User: The target is a Dabb family protein from Oscillospiraceae: MIRHIVMWKLTDEAKNSNLQGFVADLQSKFKALIGLVDGLMEIELGLTYEASDYPLVLCCKFTSKEALEGYQVHPAHLAIKDCIKKNTSARIAADYEA
The starting binder is an antibody Fv: VH: QVQLQESGPGLVAPSQSLSITCTVSGFSLTGRNVNWVRQPPGKGLEWLGMISFQGDTYYNSALKSRLSISKDNSKSQVFLKMNSLHTDDTARYYCARVDNGIALYWGQGTTLTVSS VL: DIVLTQSPASLSASVGETVTITCRASGNADNILAWYQQKQGKSPQLLVYYANNLADGVPSRFSGSGSGTQYSLKINSLQPDDFGSYYCQHVYGSIYTFGGGTKLEIK

Predicted structure:
């Protein structure tokens, strides 16, 4: 089992526009990867409920390292990544065996 | 070697139910998704539904009320059930292994005729 | 759901010609588009995945291209074995869609 955790800083533009709509749209897009990306078991995107330097959080669970590698290059994921990149200014990630 | 093989009743009367079995070998149903696709004579491919490696099911919205997909991982079998058959359901029925949204391996298909 | 519209529905061409089949998506398909070949009486076979990647064993005279809503399958130097039907396919949210198909007849 592989856990993939990613956190982002948001741009000022993203914070000051329709943030709820942006996050809801991303949540829908990430959820659509279930059943599409092989070995993707769980995926959840959220905002921290208290102020944080990294308020946008993604949590994923994969059956294997190979499944995570397939996710990273999958066109559906790459399309989401492009949208996130436009609205974020920093990214940190952790991948670990559970 | 990856293989999928469909088996079904061949001929069924209208208003009855269809049950088709896809038997797979060379891979585990706990690791791969499986599509069901049909093709009426002389017509194109129509996606029916998919069962995920975790057992979640997804259906063509136009047919959802009549379809049920299930599997038995220990027997390496995927099942398609369709209720309330019409003559329009006459088609060749395929199962296919899906790799990251791509139907890479297909069965040979089994023909269903719906006729009085 | 995204609808895929293939054109032409059928075409005839001579051996050695180059043909192009198009697939238009009703919305952005994000290059999640596959092409399948189906010969008469046979199961479909994957030709192209993710818009422009050839499946293993597919001759290099086949190529896929496109992005967004417009995708194409090109067959250079058409061979007699290329006779059959061609389908594009998209998937989003585990919902699969096929184009209506293109029947290729060799003159």
């Amino acid at each position: 089992m592989i856990r993939h955790i990613v956190m982002w800083k948001l741009t000022d533009e993203a914070k000051n526009s329709n943030l709820q709509g942006f996050v809801a749209d991303l949540q829908s897009k990430f959820k659509a990867l279930i059943g599409l990306v092989d070995g993707l078991m769980e995926i959840e995107l959220g905002l921290t409920y208290e102020a944080s330097d990294y308020p946008l959080v993604l949590c994923c669970k994969f059956t294997s390292k190979e499944a995570l590698e397939g996710y990273q290059v999958h066109p559906a994921h790459l399309a989401i990544k492009d949208c996130i990149k436009k609205n974020t200014s920093a990214r940190i990630a952790a991948d670990y065996e559970a | 070697q990856v293989q999928l093989q469909e088996s079904g009743p061949g001929l069924v009367a209208p208003s009855q139910s269809l049950s088709i079995t896809c038997t797979v070998s060379g891979f585990s149903l706990t690791g791969r998704n499986v599509n069901w696709v049909r093709q009426p004579p002389g017509k194109g491919l129509e996606w029916l539904g998919m069962i995920s490696f975790q057992g979640d099911t997804y259906y063509n919205s136009a047919l959802k009320s009549r379809l049920s997909i299930s599997k038995d991982n220990s027997k390496s079998q995927v099942f398609l059930k369709m209720n309330s058959l019409h003559t329009d359901d006459t088609a060749r029925y395929y199962c296919a292994r899906v790799d990251n949204g791509i139907a890479l391996y297909w069965g040979q298909g089994t023909t269903l005729t719906v006729s009085s | 759901d995204i609808v895929l519209t293939q054109s032409p529905a059928s075409l005839s061409a001579s051996v050695g010609e180059t043909v192009t089949i198009t697939c238009r998506a009703s919305g952005n398909a994000d290059n999640i588009l596959a092409w399948y070949q189906q010969k008469q009486g046979k199961s479909p076979q994957l030709l192209v995945y993710y818009a422009n990647n050839l499946a293993d064993g597919v001759p290099s005279r086949f190529s896929g291209s496109g992005s967004g809503t417009q995708y194409s399958l090109k067959i250079n130097s058409l061979q007699p074995d290329d006779f059959g039907s061609y389908y594009c396919q998209h998937v989003y949210g585990s919902i699969y869609t096929f184009g209506g198909g293109t029947k290729l007849e060799i003159k």
Where does it sit?

Expert: The site spans target helix residues K29, K31, A32, L33, P75, A76, A79 and I80, loop residues I34, G35, L36, D38, L40 and H74, and strand residues M41 and E42. Initially the heavy chain lies around G35, D38 and M41, and the light chain around A32, L36 and P75. Numbering is sequential along each chain. All structures and binding outcomes here are computer predictions, not measurements.

User: What does light I32->L + Y50->R do?

Expert: Predicted affinity is far lower. Light I32 in CDR-L1 and Y50 in CDR-L2 both rest against target P75, with I32 also reaching A76. The variant has no reliable placement, and either edit could be responsible.

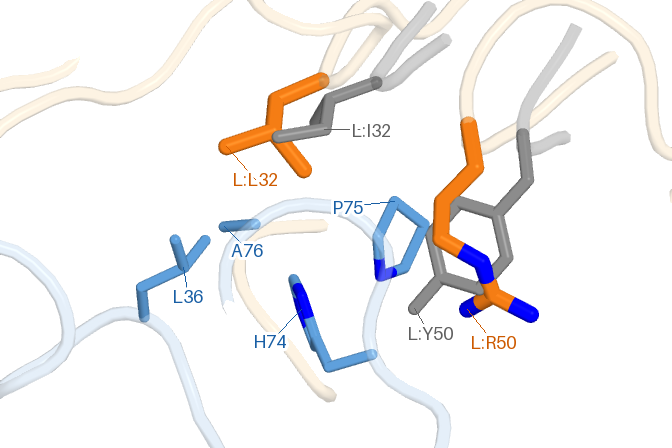
Light I32->L + Y50->R near target L36, H74, P75 and A76, with old side chains gray, new ones orange and target residues blue. Each close-up shows one of several predicted models, with close polar atoms joined by dashes; a bond that most other predictions lack is treated as absent in the text.

User: And heavy S52->N, in CDR-H2?

Expert: It gives much lower predicted affinity. The serine makes no consistent target contact, yet with asparagine the binding mode becomes uncertain. The contacts don't explain why.

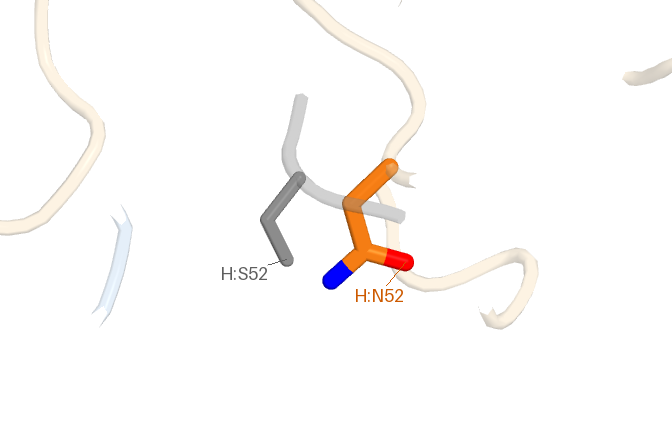
Heavy S52->N, with no target residue close enough to draw.

User: Light Y50->R by itself?

Expert: Predicted affinity is far lower, with no dependable pose, so this edit is damaging even alone. Aromatic rings stack well on proline, and a flexible, charged arginine is probably a poor substitute against target P75.

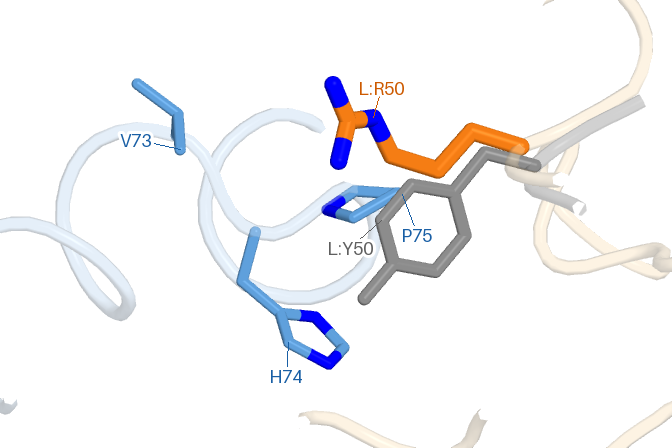
Light Y50->R near target V73, H74 and P75.

User: What about heavy N100->Y + light V91->I?

Expert: The pair has much lower predicted affinity. Heavy N100 in CDR-H3 hydrogen-bonds with target D38 and H74, while light V91 in CDR-L3 touches L36. Extra bulk may disturb either spot, but the variant cannot be placed well enough to tell.

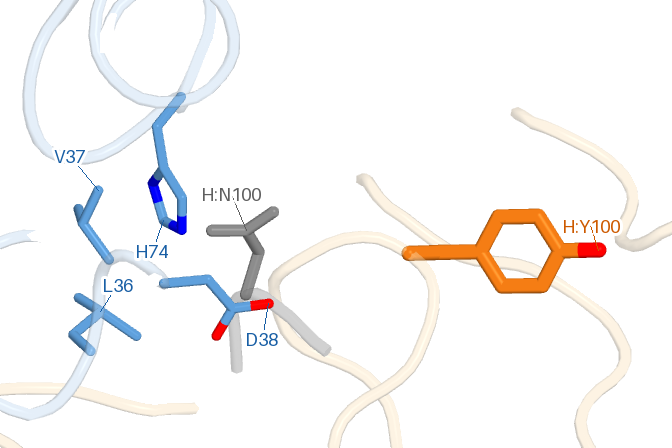
Heavy N100->Y, laid onto the earlier pose, near target L36, V37, D38 and H74.

User: Heavy A103->M + light V91->W + light S94->G?

Expert: Predicted affinity ends up far lower, and the docking is unresolved. Heavy A103 has no regular target contact, light V91 meets L36, and light S94 hydrogen-bonds to the backbone of I34, G35 and L36. Glycine lacks serine's hydroxyl, but the edits' effects cannot be separated.

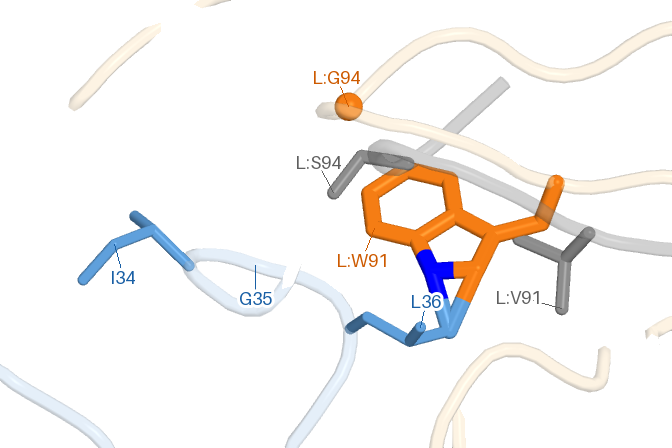
Light S94->G + V91->W near target I34, G35 and L36.

User: How does light V91->L + Y92->W fare?

Expert: Its predicted affinity is much lower. These CDR-L3 neighbors touch target L36 and A32, respectively. Enlarging both leaves no trustworthy pose, possibly through crowding.

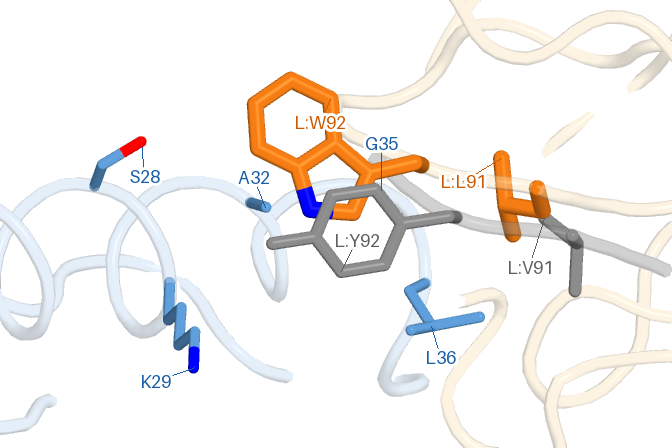
Light Y92->W + V91->L near target S28, K29, A32, G35 and L36.

User: Heavy Q54->Y?

Expert: Predicted affinity is far lower. Heavy Q54 in CDR-H2 lies against target M41 and hydrogen-bonds to its backbone. The variant finds no clear placement, perhaps because a rigid ring cannot reproduce the flexible amide's geometry.

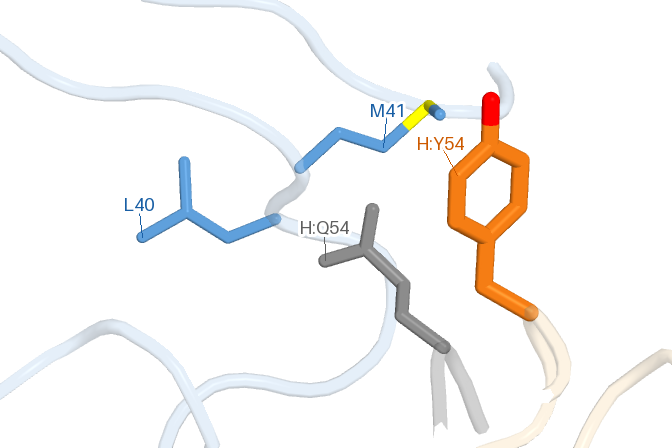
Heavy Q54->Y near target L40 and M41.

User: And light Y50->K?

Expert: Lysine gives much lower predicted affinity and an uncertain pose. As with arginine, trading the ring for a long cation seems ill suited to target P75. The starting design remains the incumbent.

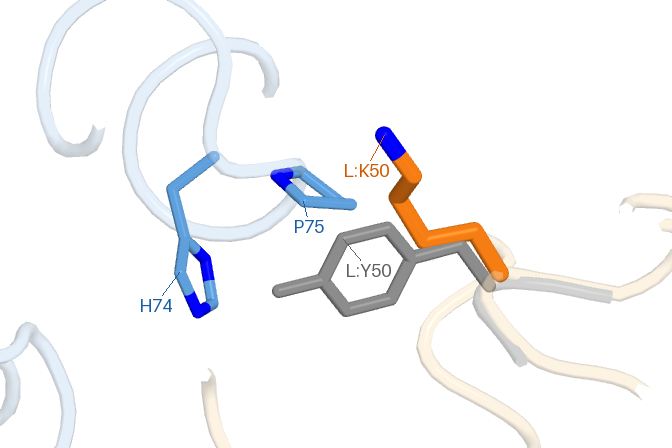
Light Y50->K, laid onto the earlier pose, near target H74 and P75.

User: What happens with light D30->P + V91->W + G93->F?

Expert: Predicted affinity is higher, and this becomes the incumbent. Light position 30 in CDR-L1 moves from target A79 to A76. W91 keeps L36 and adds A32. Where G93 only grazes A32, F93 spreads across S28, K29 and A32.

Heavy Y58 also gains a hydrogen bond to the I34 backbone, while light S94 loses its own and light Y92 leaves A32. Broader nonpolar coverage of the helices plausibly helps, though no single edit can be credited.

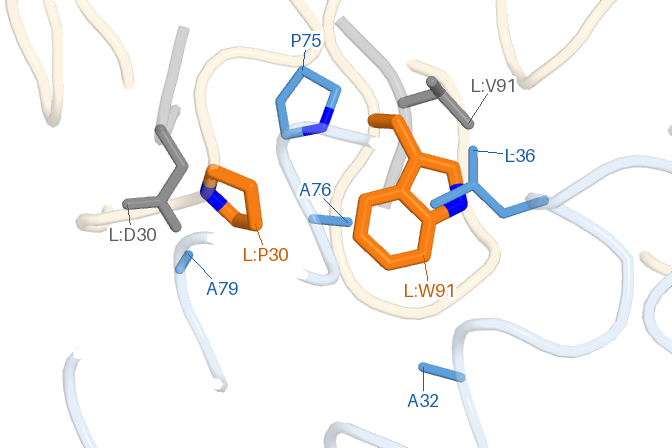
Light D30->P + V91->W near target A32, L36, P75, A76 and A79.

User: From there, heavy M50->L + heavy Y58->I + light Y50->L?

Expert: Predicted affinity is far lower. Heavy M50 and Y58 in CDR-H2 both cover target G35, and Y58 bonds to I34; neither replacement holds a contact. Light L50 still touches P75, so the heavy edits are the likelier cause, though neither is isolated here.

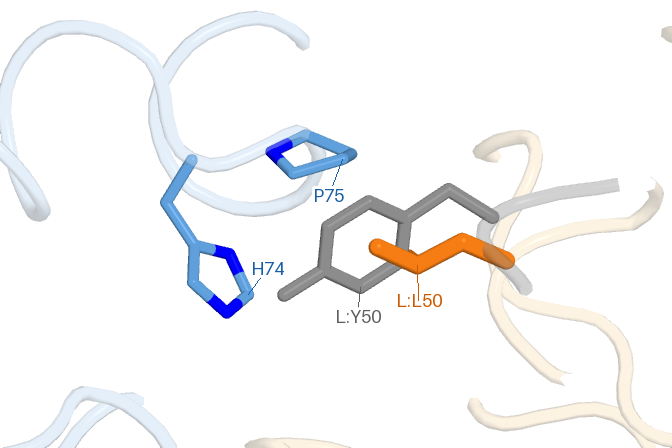
Light Y50->L near target H74 and P75.

User: Light F93->K?

Expert: That leaves predicted affinity much lower, with no credible pose. The ring covering target S28, K29 and A32 is gone, and a positive charge near K29 may add repulsion.

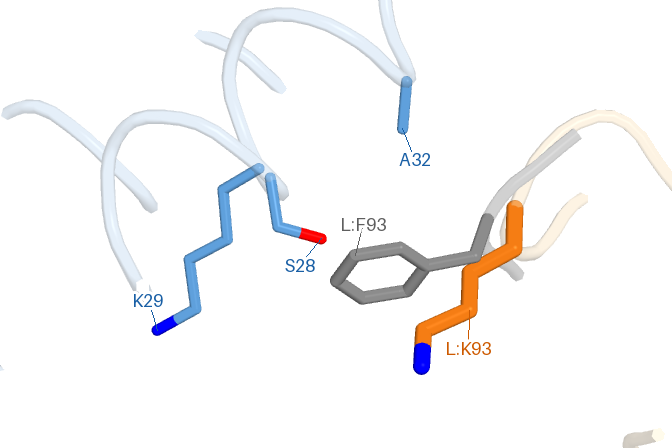
Light F93->K near target S28, K29 and A32.

User: Heavy Y58->G?

Expert: Predicted affinity is far lower. The tyrosine's hydrogen bond to target I34 and its contact with G35 vanish, as does the backbone bond from heavy G101 to L36. This suggests the tyrosine helps seat the binder against that loop.

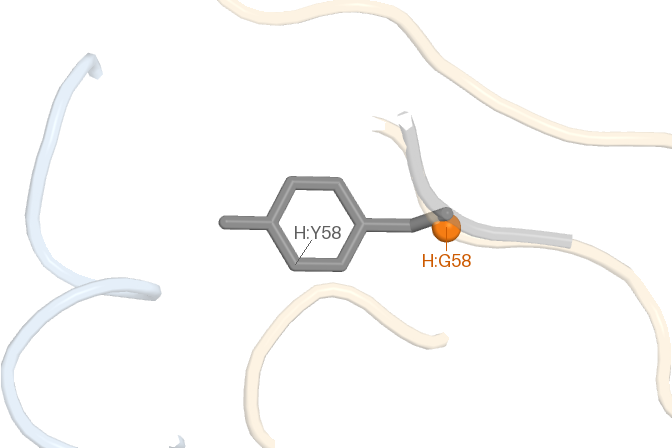
Heavy Y58->G, with the old binder laid onto the new pose and no target residue close enough to draw.

User: What of heavy N100->F + G101->R?

Expert: Together they give much lower predicted affinity. Heavy F100 lies along target G35 through D38 without the asparagine's hydrogen bonds. R101 makes no lasting contact, whereas G101 bonds backbone to backbone with L36. The binder moves and heavy R32 loses its salt bridge to D38. The added nonpolar contact apparently cannot compensate.

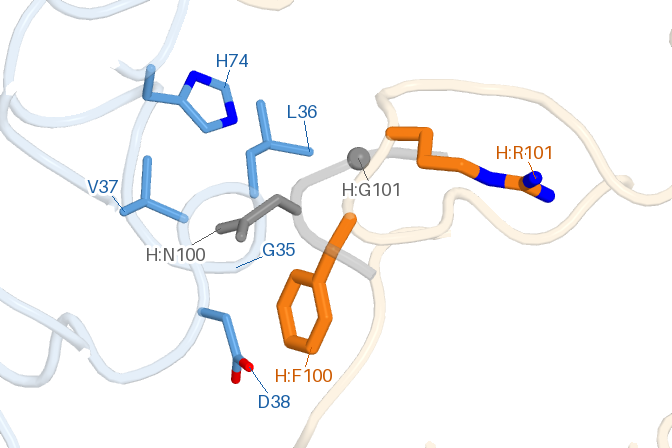
Heavy N100->F + G101->R near target G35, L36, V37, D38 and H74.

User: Heavy S52->N + F53->I + D56->T?

Expert: Predicted affinity is essentially unchanged, so the incumbent stays. The binder settles differently: heavy position 52 goes from grazing target G35 to grazing I34, and position 56 from grazing I34 to contacting K31. Heavy I53 meets I34 instead of F53's patch of G39, L40, M41 and T63. Gains and losses may cancel.

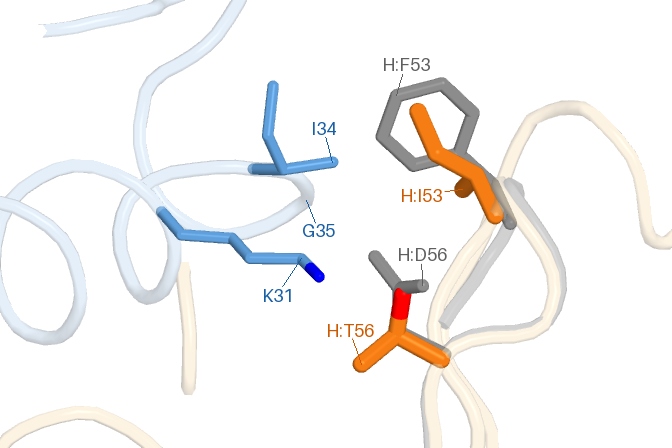
Heavy F53->I + D56->T, with the old binder laid onto the new pose, near target K31, I34 and G35.

User: And heavy S52->N alone, on this incumbent?

Expert: Predicted affinity is higher, making this the new incumbent. Where serine only brushes target G35, asparagine rests against I34. The binder repositions: heavy F53 gains I34 and G35, and heavy N33 switches its backbone partner from G35 to I34, although the heavy R32 salt bridge to D38 is lost.

The same edit lowers predicted affinity in the starting design, so its benefit appears to depend on the remodeled light chain. In the previous variant, the other two edits seem to offset it.

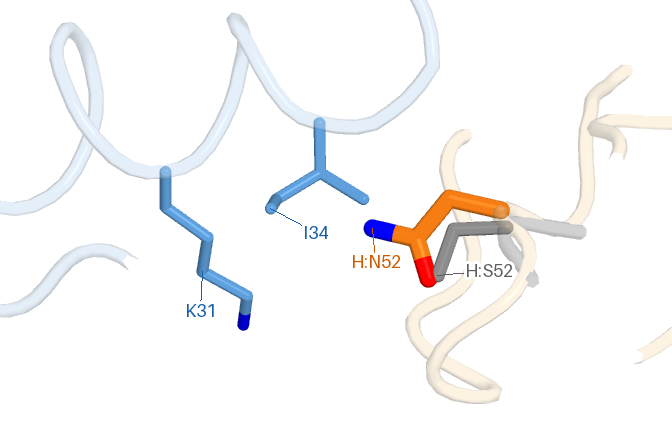
Heavy S52->N, with the old binder laid onto the new pose, near target K31 and I34.

User: Light W91->L + F93->G + S94->F?

Expert: Predicted affinity is far lower. In the incumbent, light W91 spans target A32, L36 and A76, and F93 spans K29, A32 and I80. L91 only skims L36, G93 loses contact, and F94 trades serine's hydrogen bond to A32 for contact with L36. The binder slides, and heavy N52 and F53 leave I34, suggesting that the light rings support the heavy chain's placement.

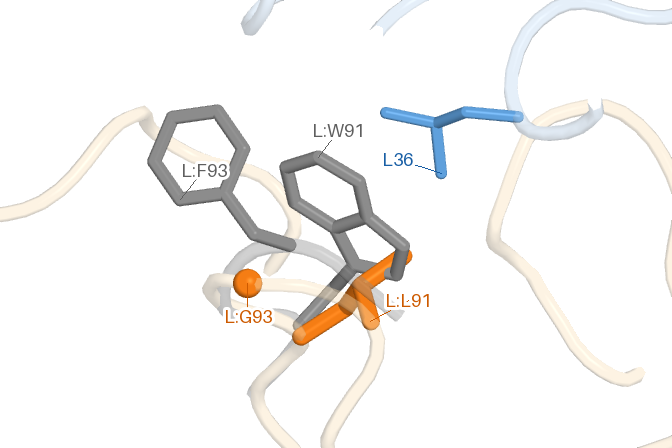
Light W91->L + F93->G, with the old binder laid onto the new pose, near target L36.

User: Heavy N100->R + light S94->G?

Expert: This pair has higher predicted affinity and takes over as the incumbent. Heavy N100 now only brushes target G35, L36 and D38, whereas R100 lies against D38. Light G94 gives up the hydrogen bond to A32 and scarcely reaches it. A positive side chain beside aspartate is a plausible benefit, but no salt bridge is evident and neither edit is isolated.

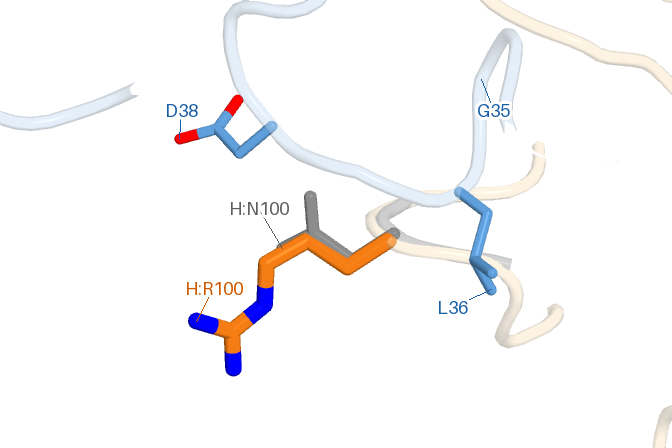
Heavy N100->R near target G35, L36 and D38.

User: Which design is best overall?

Expert: The current incumbent, with heavy S52->N + N100->R and light D30->P + V91->W + G93->F + S94->G. Its modeled interface is confident, and its predicted affinity is far higher than the start's.
Its sequence: VH: QVQLQESGPGLVAPSQSLSITCTVSGFSLTGRNVNWVRQPPGKGLEWLGMINFQGDTYYNSALKSRLSISKDNSKSQVFLKMNSLHTDDTARYYCARVDRGIALYWGQGTTLTVSS VL: DIVLTQSPASLSASVGETVTITCRASGNAPNILAWYQQKQGKSPQLLVYYANNLADGVPSRFSGSGSGTQYSLKINSLQPDDFGSYYCQHWYFGIYTFGGGTKLEIK

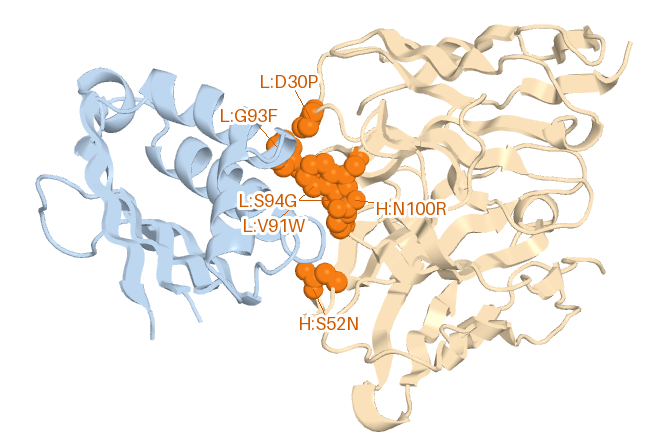
The final complex, target pale blue and binder pale orange, with side chains that differ from the start as orange spheres.

User: So what does this target want from a binder?

Expert: The predictions favor nonpolar coverage of its helices: light W91 across target A32, L36 and A76, light F93 across K29, A32 and I80, and light P30 and I32 at A76. They also favor tyrosines at light 50, against H74 and P75, and heavy 58, against A32.

With that light chain in place, heavy N52 and aromatic F53 suit I34. The target's exposed backbone takes hydrogen bonds from heavy N33 at I34, G101 at G35 and Q54 at M41. Opposite charges complete the modeled fit: heavy D56 forms a salt bridge with K31, and heavy R100 sits by D38.

The predictions argue against positive charges at light 50, lysine at light 93, tyrosine at heavy 54 and glycine at heavy 58. Aromatics at heavy 100 and smaller residues in place of the light 91 and 93 rings also look unfavorable, though that evidence comes mostly from combined edits.